The target is a winged helix DNA-binding domain-containing protein from Micrococcales.

Target sequence: MNDDGFDPVIHPLARLRICALLDPVHHEAFATVRGLLGFTDSTLSKHIRVLIDAGYLEPTNAGRSGRRPVTLAMTRAGRESFHRHIEALNQLAGTPKETNP

Starting nanobody, numbered sequentially along the chain: EVQLVESGGGLVQPGGSLRLSCAASGSISNIFLMAWYRQAPGKGRELVAGINIRGRAVYADSVKGRFTISRDNAKNTLYLQMNSLRPEDTAVYYCAFGIEPSGSTIVKIYWGQGTLVTVSS

Nothing here was measured in a lab: every structure is computed, and every outcome is a model's judgment of the interface.

The first trial changes the binder's isoleucine 51 to arginine, at a CDR2 position that only grazes the target's Leu36. Does the model say this compromises binding? Yes, predicted binding is compromised, and the starting design remains the incumbent, the best so far. Arg51 grazes the same residue, so the contacts do not explain the loss.

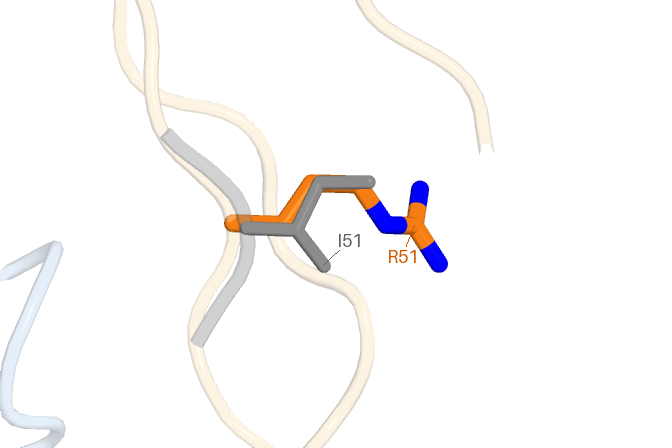
Isoleucine 51 to arginine, with the old side chain gray and the new one orange; target residues, blue in these close-ups, are too distant to appear here. Throughout, dashed lines are the polar contacts of just the one model drawn; the text goes by what most predictions agree on, which may be fewer bonds.

In CDR1, the binder's Phe32 rests against the target's Arg17 and Leu37, while Ile106 in CDR3 meets the target's Leu89. Is a variant with phenylalanine 32 to histidine and isoleucine 106 to leucine predicted to be a poorer binder than the incumbent? Yes, far poorer. The model cannot place it reliably on the target. A more polar ring may suit Leu37 badly, but either edit could be responsible.

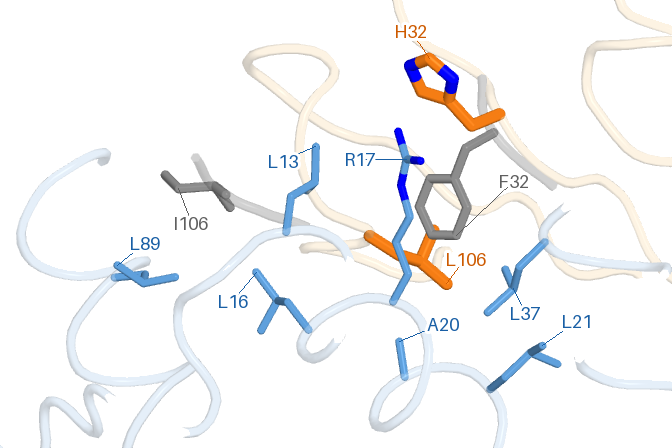
Phenylalanine 32 to histidine and isoleucine 106 to leucine, overlaid on the earlier pose near the target's Arg17, Leu37 and Leu89.

The binder's Asn52, in CDR2, hydrogen-bonds to the backbone of the target's Gly35 and lies against Leu36. What does asparagine 52 to glutamate, together with phenylalanine 32 to tyrosine at the Arg17 and Leu37 contact, do to the modelled strength of the complex? It weakens it greatly, leaving no trustworthy pose. Glutamate lacks asparagine's hydrogen-bond donor, which may matter beside the target's backbone, though the tyrosine could share the blame.

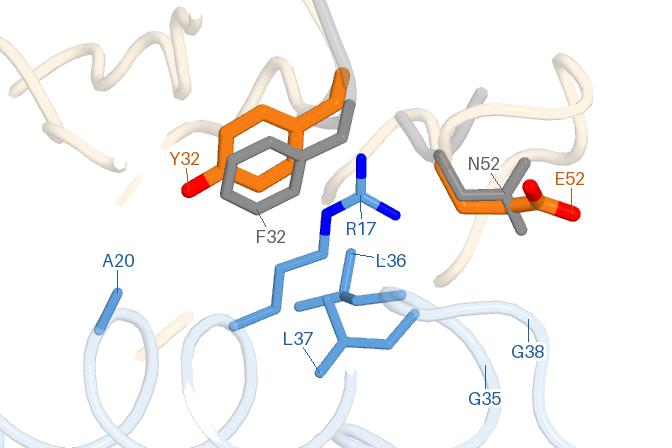
Asparagine 52 to glutamate and phenylalanine 32 to tyrosine, with the target's Arg17, Gly35, Leu36 and Leu37.

In CDR3, the binder's Glu100 forms a salt bridge with the target's Arg17 and leans on Leu13; Arg54 in CDR2 just brushes the target's Gly38. What is the expected affinity change for arginine 54 to histidine with glutamate 100 to valine? A decrease. His54 remains peripheral, while Val100 hardly reaches its two target neighbours. The lost charge pair is the likelier cause.

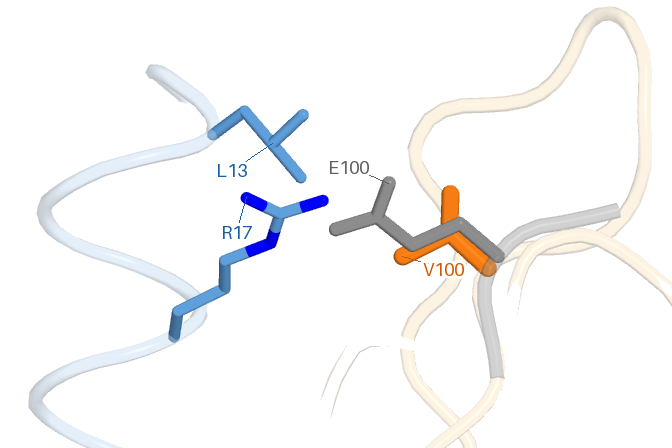
Glutamate 100 to valine, with the target's Leu13 and Arg17.

The binder's Leu33, in CDR1, sits against the target's Leu21 and Leu36, and Val107 in CDR3 against the target's Leu16. Do leucine 33 to glycine and valine 107 to leucine compromise predicted binding? Yes, severely, and no dependable pose emerges. Glycine probably leaves a gap between two hydrophobic target residues, although the longer side chain at 107 may also fit poorly.

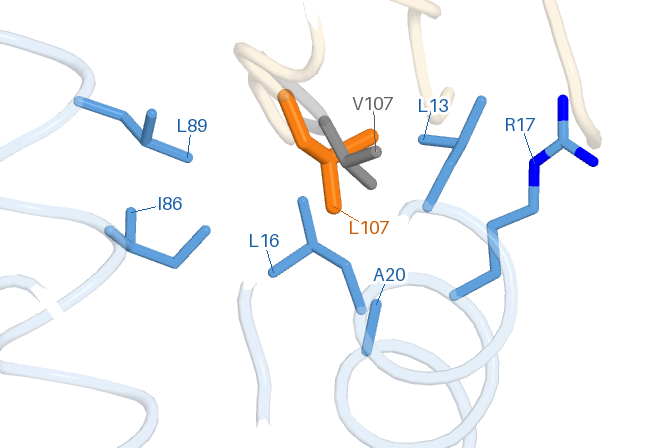
Valine 107 to leucine, with the target's Leu16, Ala20, Ile86 and Leu89.

Now phenylalanine 32 to tyrosine is tried alone, where the binder's ring meets the target's Arg17 and Leu37. Is this variant a poorer binder than the incumbent in the model? Yes, it is predicted to be poorer. Tyr32 keeps Arg17 but loses Leu37, suggesting that a hydroxyl is unwelcome at this greasy spot. The loss is smaller than when glutamate 52 accompanied it, so that edit probably did harm of its own.

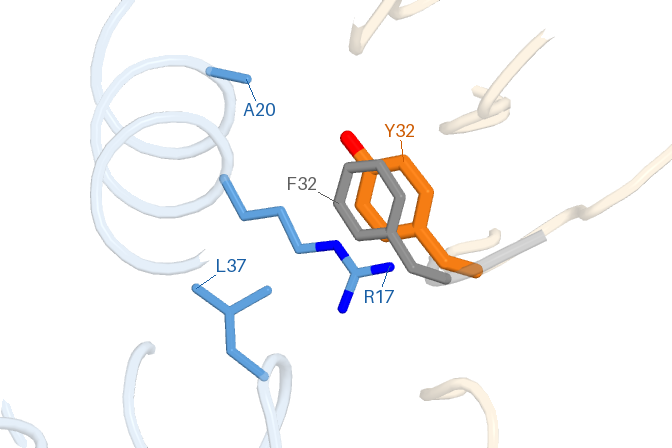
Phenylalanine 32 to tyrosine, with the target's Arg17, Ala20 and Leu37.

In CDR3, the binder's Ile106 contacts the target's Leu89, and Lys108 skims the target's Asn90. What do isoleucine 106 to tyrosine and lysine 108 to arginine do to the computed strength of the complex? They strengthen it, and this variant becomes the incumbent. Tyr106 spreads over the target's Ile86, Leu89 and Asn90 and hydrogen-bonds to Asn90, while Arg108 only skims the target's Asn100. Broader coverage of the helix is the probable gain, though the edits are not separated.

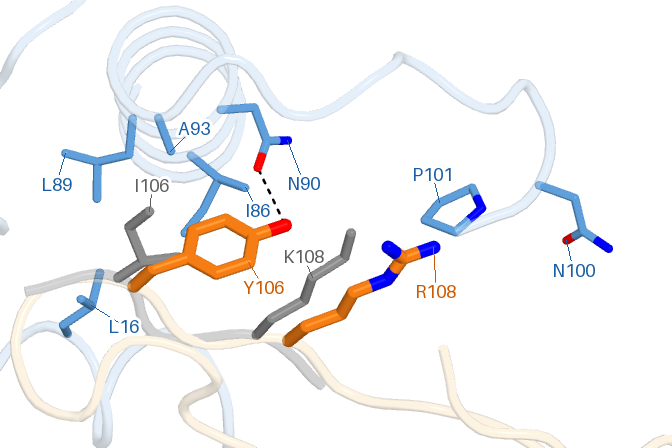
Isoleucine 106 to tyrosine and lysine 108 to arginine, with the target's Ile86, Leu89, Asn90 and Asn100.

The binder's Thr105, in CDR3, rests on the target's His11, and Ile51 still grazes the target's Leu36. What affinity change is expected from isoleucine 51 to tyrosine with threonine 105 to asparagine? A large decrease. Tyr51 finds no lasting partner, and Asn105 touches the target only lightly. Elsewhere, the binder's Leu33, Tyr37 and Leu47 lose their hold on the target's Leu36, Pro24 and Glu28, respectively. Position 51 usually faces a nanobody's core, so replacing it may disturb the binding face indirectly.

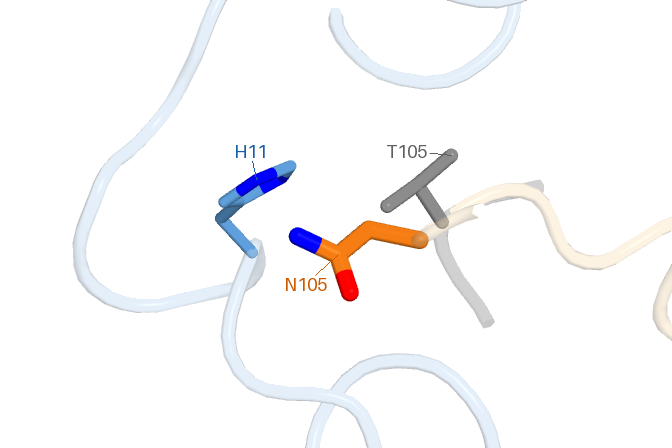
Threonine 105 to asparagine, with the target's His11.

The binder's Tyr106 covers the target's Ile86, Leu89 and Asn90, with a hydrogen bond to the last. Does tyrosine 106 to phenylalanine compromise modelled binding? No, predicted binding is intact, and the incumbent keeps its tyrosine. Phe106 settles on the target's Leu89 and Ala93 without the hydrogen bond, which suggests that the ring matters more than the hydroxyl.

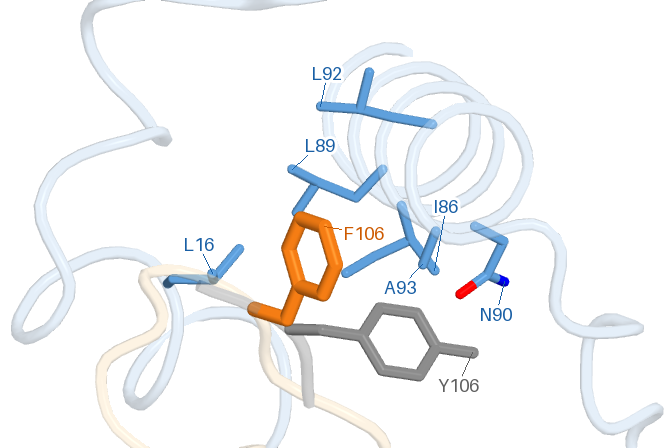
Tyrosine 106 to phenylalanine, with the target's Ile86, Leu89, Asn90 and Ala93.

In CDR2, the binder's Val58 nestles against the target's Thr32, Gly35 and Leu36, while Ser104 in CDR3 brushes the target's Leu13. Is a variant with valine 58 to proline and serine 104 to threonine predicted to bind more poorly than the incumbent? No, about equally, and neither edit is kept. Both new residues reproduce the old contacts, so another compact, nonpolar side chain apparently serves at 58.

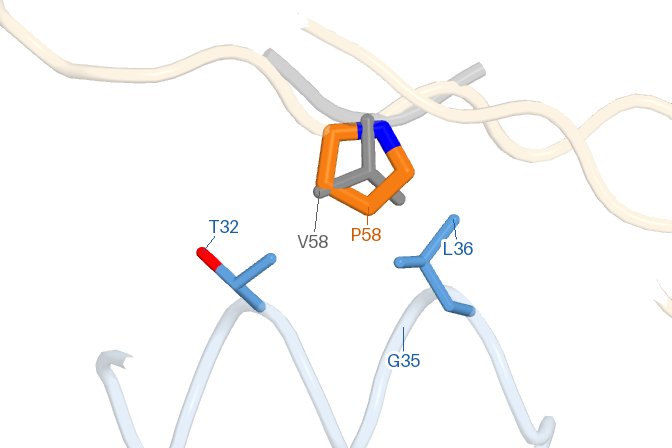
Valine 58 to proline, with the target's Thr32, Gly35 and Leu36.

The binder's Thr105 and Val107 lie against the target's His11 and Leu16, respectively. What do threonine 105 to tryptophan and valine 107 to tryptophan do to the complex's predicted strength? They weaken it. Trp107 reaches the target's Leu16, Ala20, Phe82 and Ile86, and its backbone hydrogen-bonds to Asn90. However, Trp105 leaves His11, and the binder's Tyr106 loses both its Leu89 contact and its hydrogen bond. The bulky rings seem to gain surface by displacing a useful neighbour.

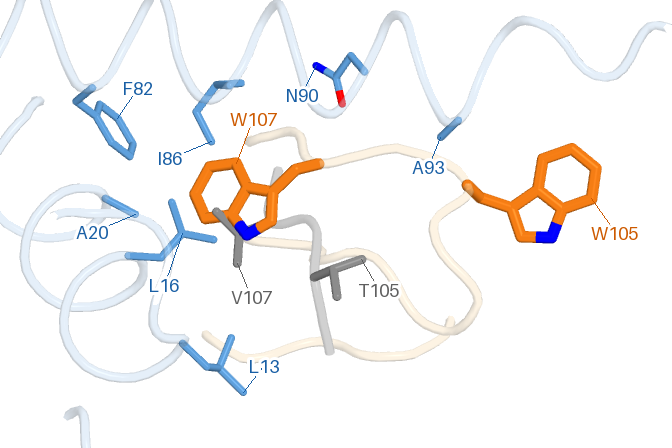
Threonine 105 to tryptophan and valine 107 to tryptophan, with the target's Leu16, Ala20, Phe82, Ile86 and Asn90.

The binder's Arg54 has no consistent partner in the incumbent, and Val107 sits on the target's Leu16. What is the expected affinity change for arginine 54 to isoleucine with valine 107 to isoleucine? A decrease. Ile54 also stays clear of the target, while Ile107 keeps Leu16 and adds Arg17. These contacts offer no clear explanation.

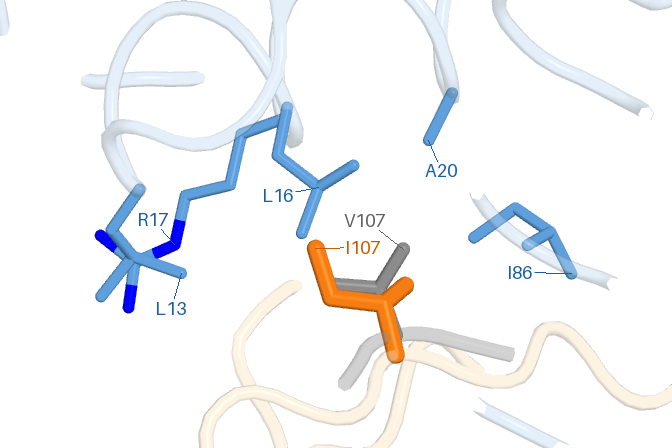
Valine 107 to isoleucine, with the target's Leu16 and Arg17.

The binder's Asn52 hydrogen-bonds to the backbone of the target's Gly35 and touches Leu36. Does asparagine 52 to valine compromise predicted binding? Yes, badly, and the model finds no convincing placement. Valine's side chain cannot hydrogen-bond and glutamate's cannot donate, so both results point to the amide as an anchor on the target's backbone.

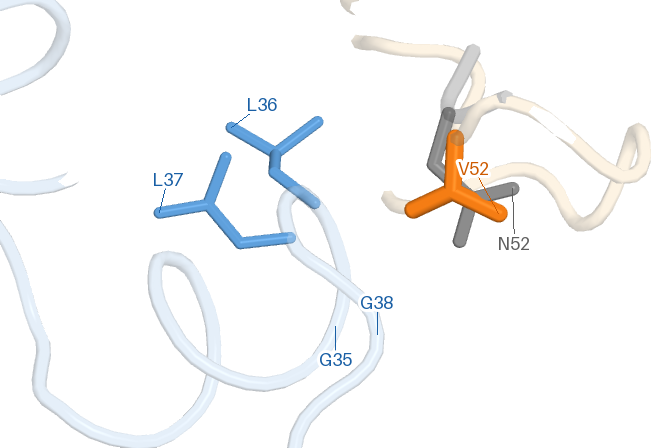
Asparagine 52 to valine, with the target's Gly35, Leu36 and Leu37.

Threonine 105 to glutamate and valine 107 to glutamate put acids where the binder meets the target's His11 and Leu16. Is this variant expected to be a poorer binder than the incumbent? Yes, much poorer. Glu107 forms a salt bridge with the target's Arg17 and touches Leu13, but gives up Leu16, while Glu105 merely grazes Ala93. The binder's framework residues Tyr37 and Leu47 also lose the target's Pro24 and Glu28. A new charge pair apparently cannot repay the lost packing.

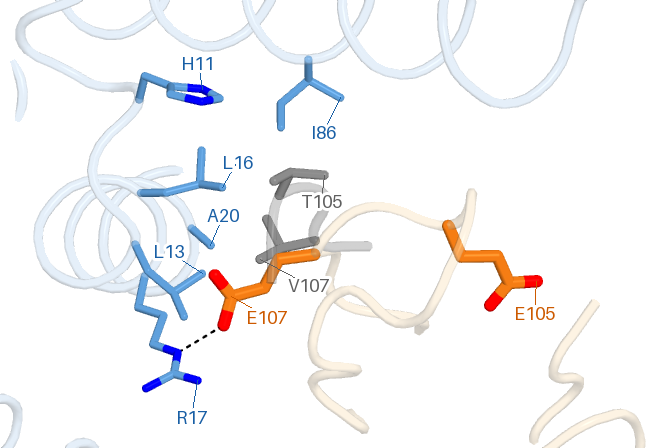
Threonine 105 to glutamate and valine 107 to glutamate, with the target's His11, Leu13, Leu16 and Arg17.

The binder's Gly98, at the base of CDR3, makes no regular contact with the target. What does glycine 98 to histidine do to the modelled strength of the complex? It strengthens it, giving a new incumbent. His98 lies against the target's Leu21, probably filling space that glycine left empty. The binder's Asn52 gains a hydrogen bond to the backbone of the target's Leu36, and its Arg56 reaches Gly35, although its Leu47 loses Glu28 and Leu36.

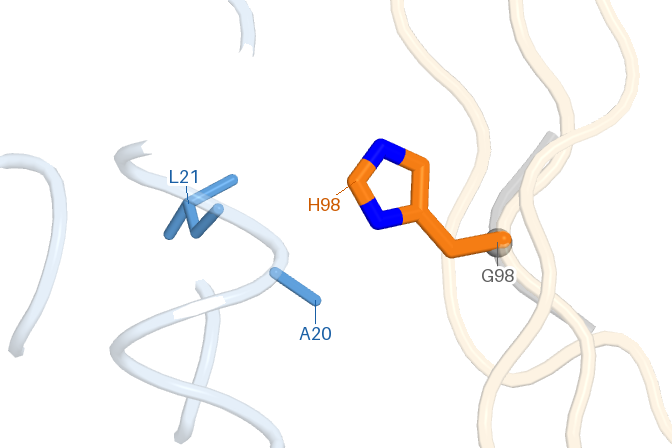
Glycine 98 to histidine, with the target's Ala20 and Leu21.

In CDR2, the binder's Arg56 touches the target's Gly35 and sits near the like-charged Arg34, while Glu100 pairs with the target's Arg17. What affinity change is expected from arginine 56 to serine with glutamate 100 to isoleucine? A large decrease. Ser56 falls out of contact, Ile100 lies against Leu13 and Arg17 without a salt bridge, and the binder's His98 loses Leu21. As with valine at 100, the missing acid is a likely cause, and any relief of repulsion at 56 fails to compensate.

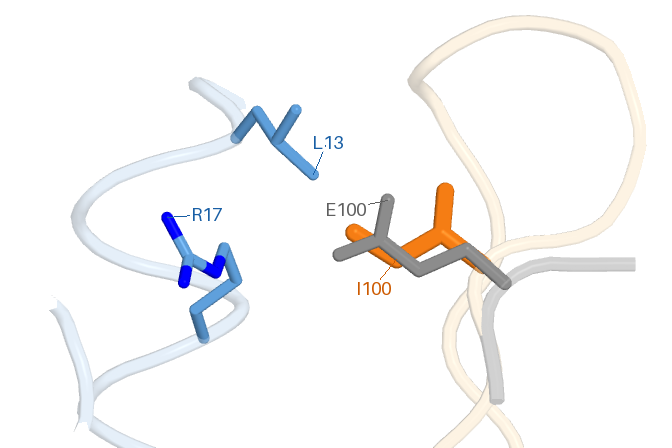
Glutamate 100 to isoleucine, with the target's Leu13 and Arg17.

The incumbent's Glu100 bridges to the target's Arg17, and its Val107 rests on the target's Leu16. Do glutamate 100 to aspartate and valine 107 to proline compromise computed binding? They don't; they strengthen it in the model, and both join the incumbent. Asp100 preserves the salt bridge, Pro107 contacts the target's Leu16, Ile86 and Leu89, and the binder's Pro101 now meets Leu16 too. Tyr106 gives up its hydrogen bond, which already looked dispensable. The shorter acid and rigid proline may seat the loop more snugly, though neither is tested alone.

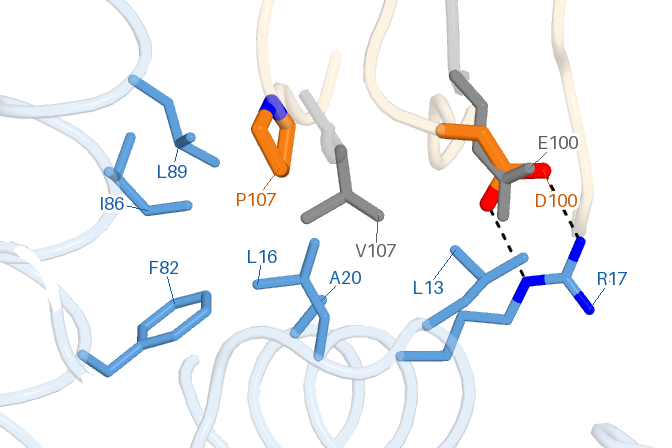
Glutamate 100 to aspartate and valine 107 to proline, with the target's Leu16, Arg17, Ile86 and Leu89.

The binder's His98 lies on the target's Leu21, and Ser104 now skims the target's Ala93. Is a variant with histidine 98 to phenylalanine and serine 104 to glycine a poorer binder than the incumbent, by prediction? No, it is predicted to be equivalent, and the incumbent stands. Phe98 covers the target's Ala20, Leu21 and Pro24, the binder's Leu33 regains Leu21, and Gly104 stays marginal. Either ring seems to fill the space adequately.

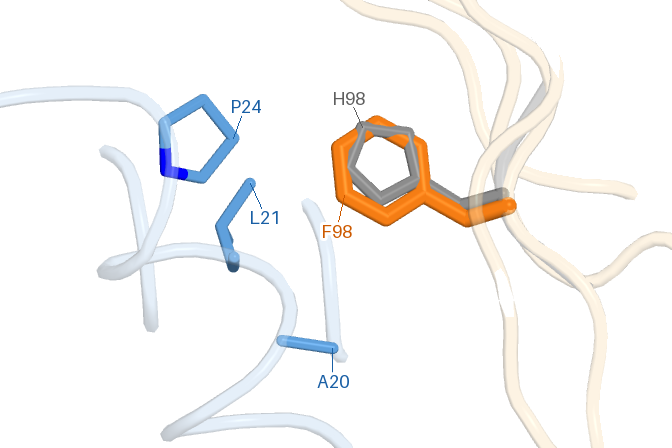
Histidine 98 to phenylalanine, with the target's Ala20, Leu21 and Pro24.

The binder's Gly50, in CDR2, lightly touches the target's Leu36. What does glycine 50 to glutamate do to the complex's predicted strength? It weakens it drastically, with no reliable pose remaining. There is probably little room for a long, charged side chain beside that leucine.

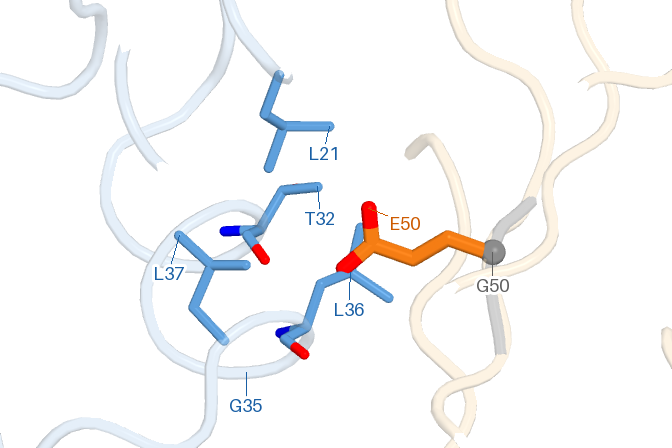
Glycine 50 to glutamate, overlaid on the earlier pose near the target's Leu21, Thr32, Gly35 and Leu36.

The best design overall carries His98, Asp100, Tyr106, Pro107 and Arg108, all in CDR3. It is predicted to bind far better than the starting design, and its interface is modelled with confidence.

Final sequence: EVQLVESGGGLVQPGGSLRLSCAASGSISNIFLMAWYRQAPGKGRELVAGINIRGRAVYADSVKGRFTISRDNAKNTLYLQMNSLRPEDTAVYYCAFHIDPSGSTYPRIYWGQGTLVTVSS

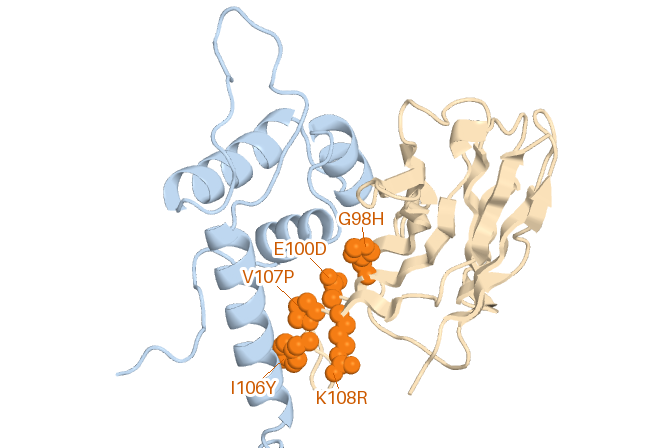
The final complex, with the target pale blue, the binder pale orange and the side chains that differ from the start as orange spheres.

Against this target, the predictions favor a mostly hydrophobic interface with two polar anchors: an acid at binder position 100 for the target's Arg17, and asparagine at 52 for the target's backbone at Gly35 and Leu36. In CDR3, they favor a ring at 98 against Leu21, an aromatic at 106 over Leu89, and a compact proline at 107 among Leu16, Ile86 and Leu89. The binder's Phe32, Leu33 and a small nonpolar residue at 58 cover the target's Leu36 and Leu37, while framework residues Tyr37, Arg45, Leu47 and Trp111 meet the target's loop from Pro24 to Glu28.

The predictions argue against a more polar ring at binder position 32, replacing Gly50, Ile51 or Asn52, removing the acid at 100, and placing tryptophans or acids at both 105 and 107. They favor added contacts that leave the existing packing and anchors largely in place.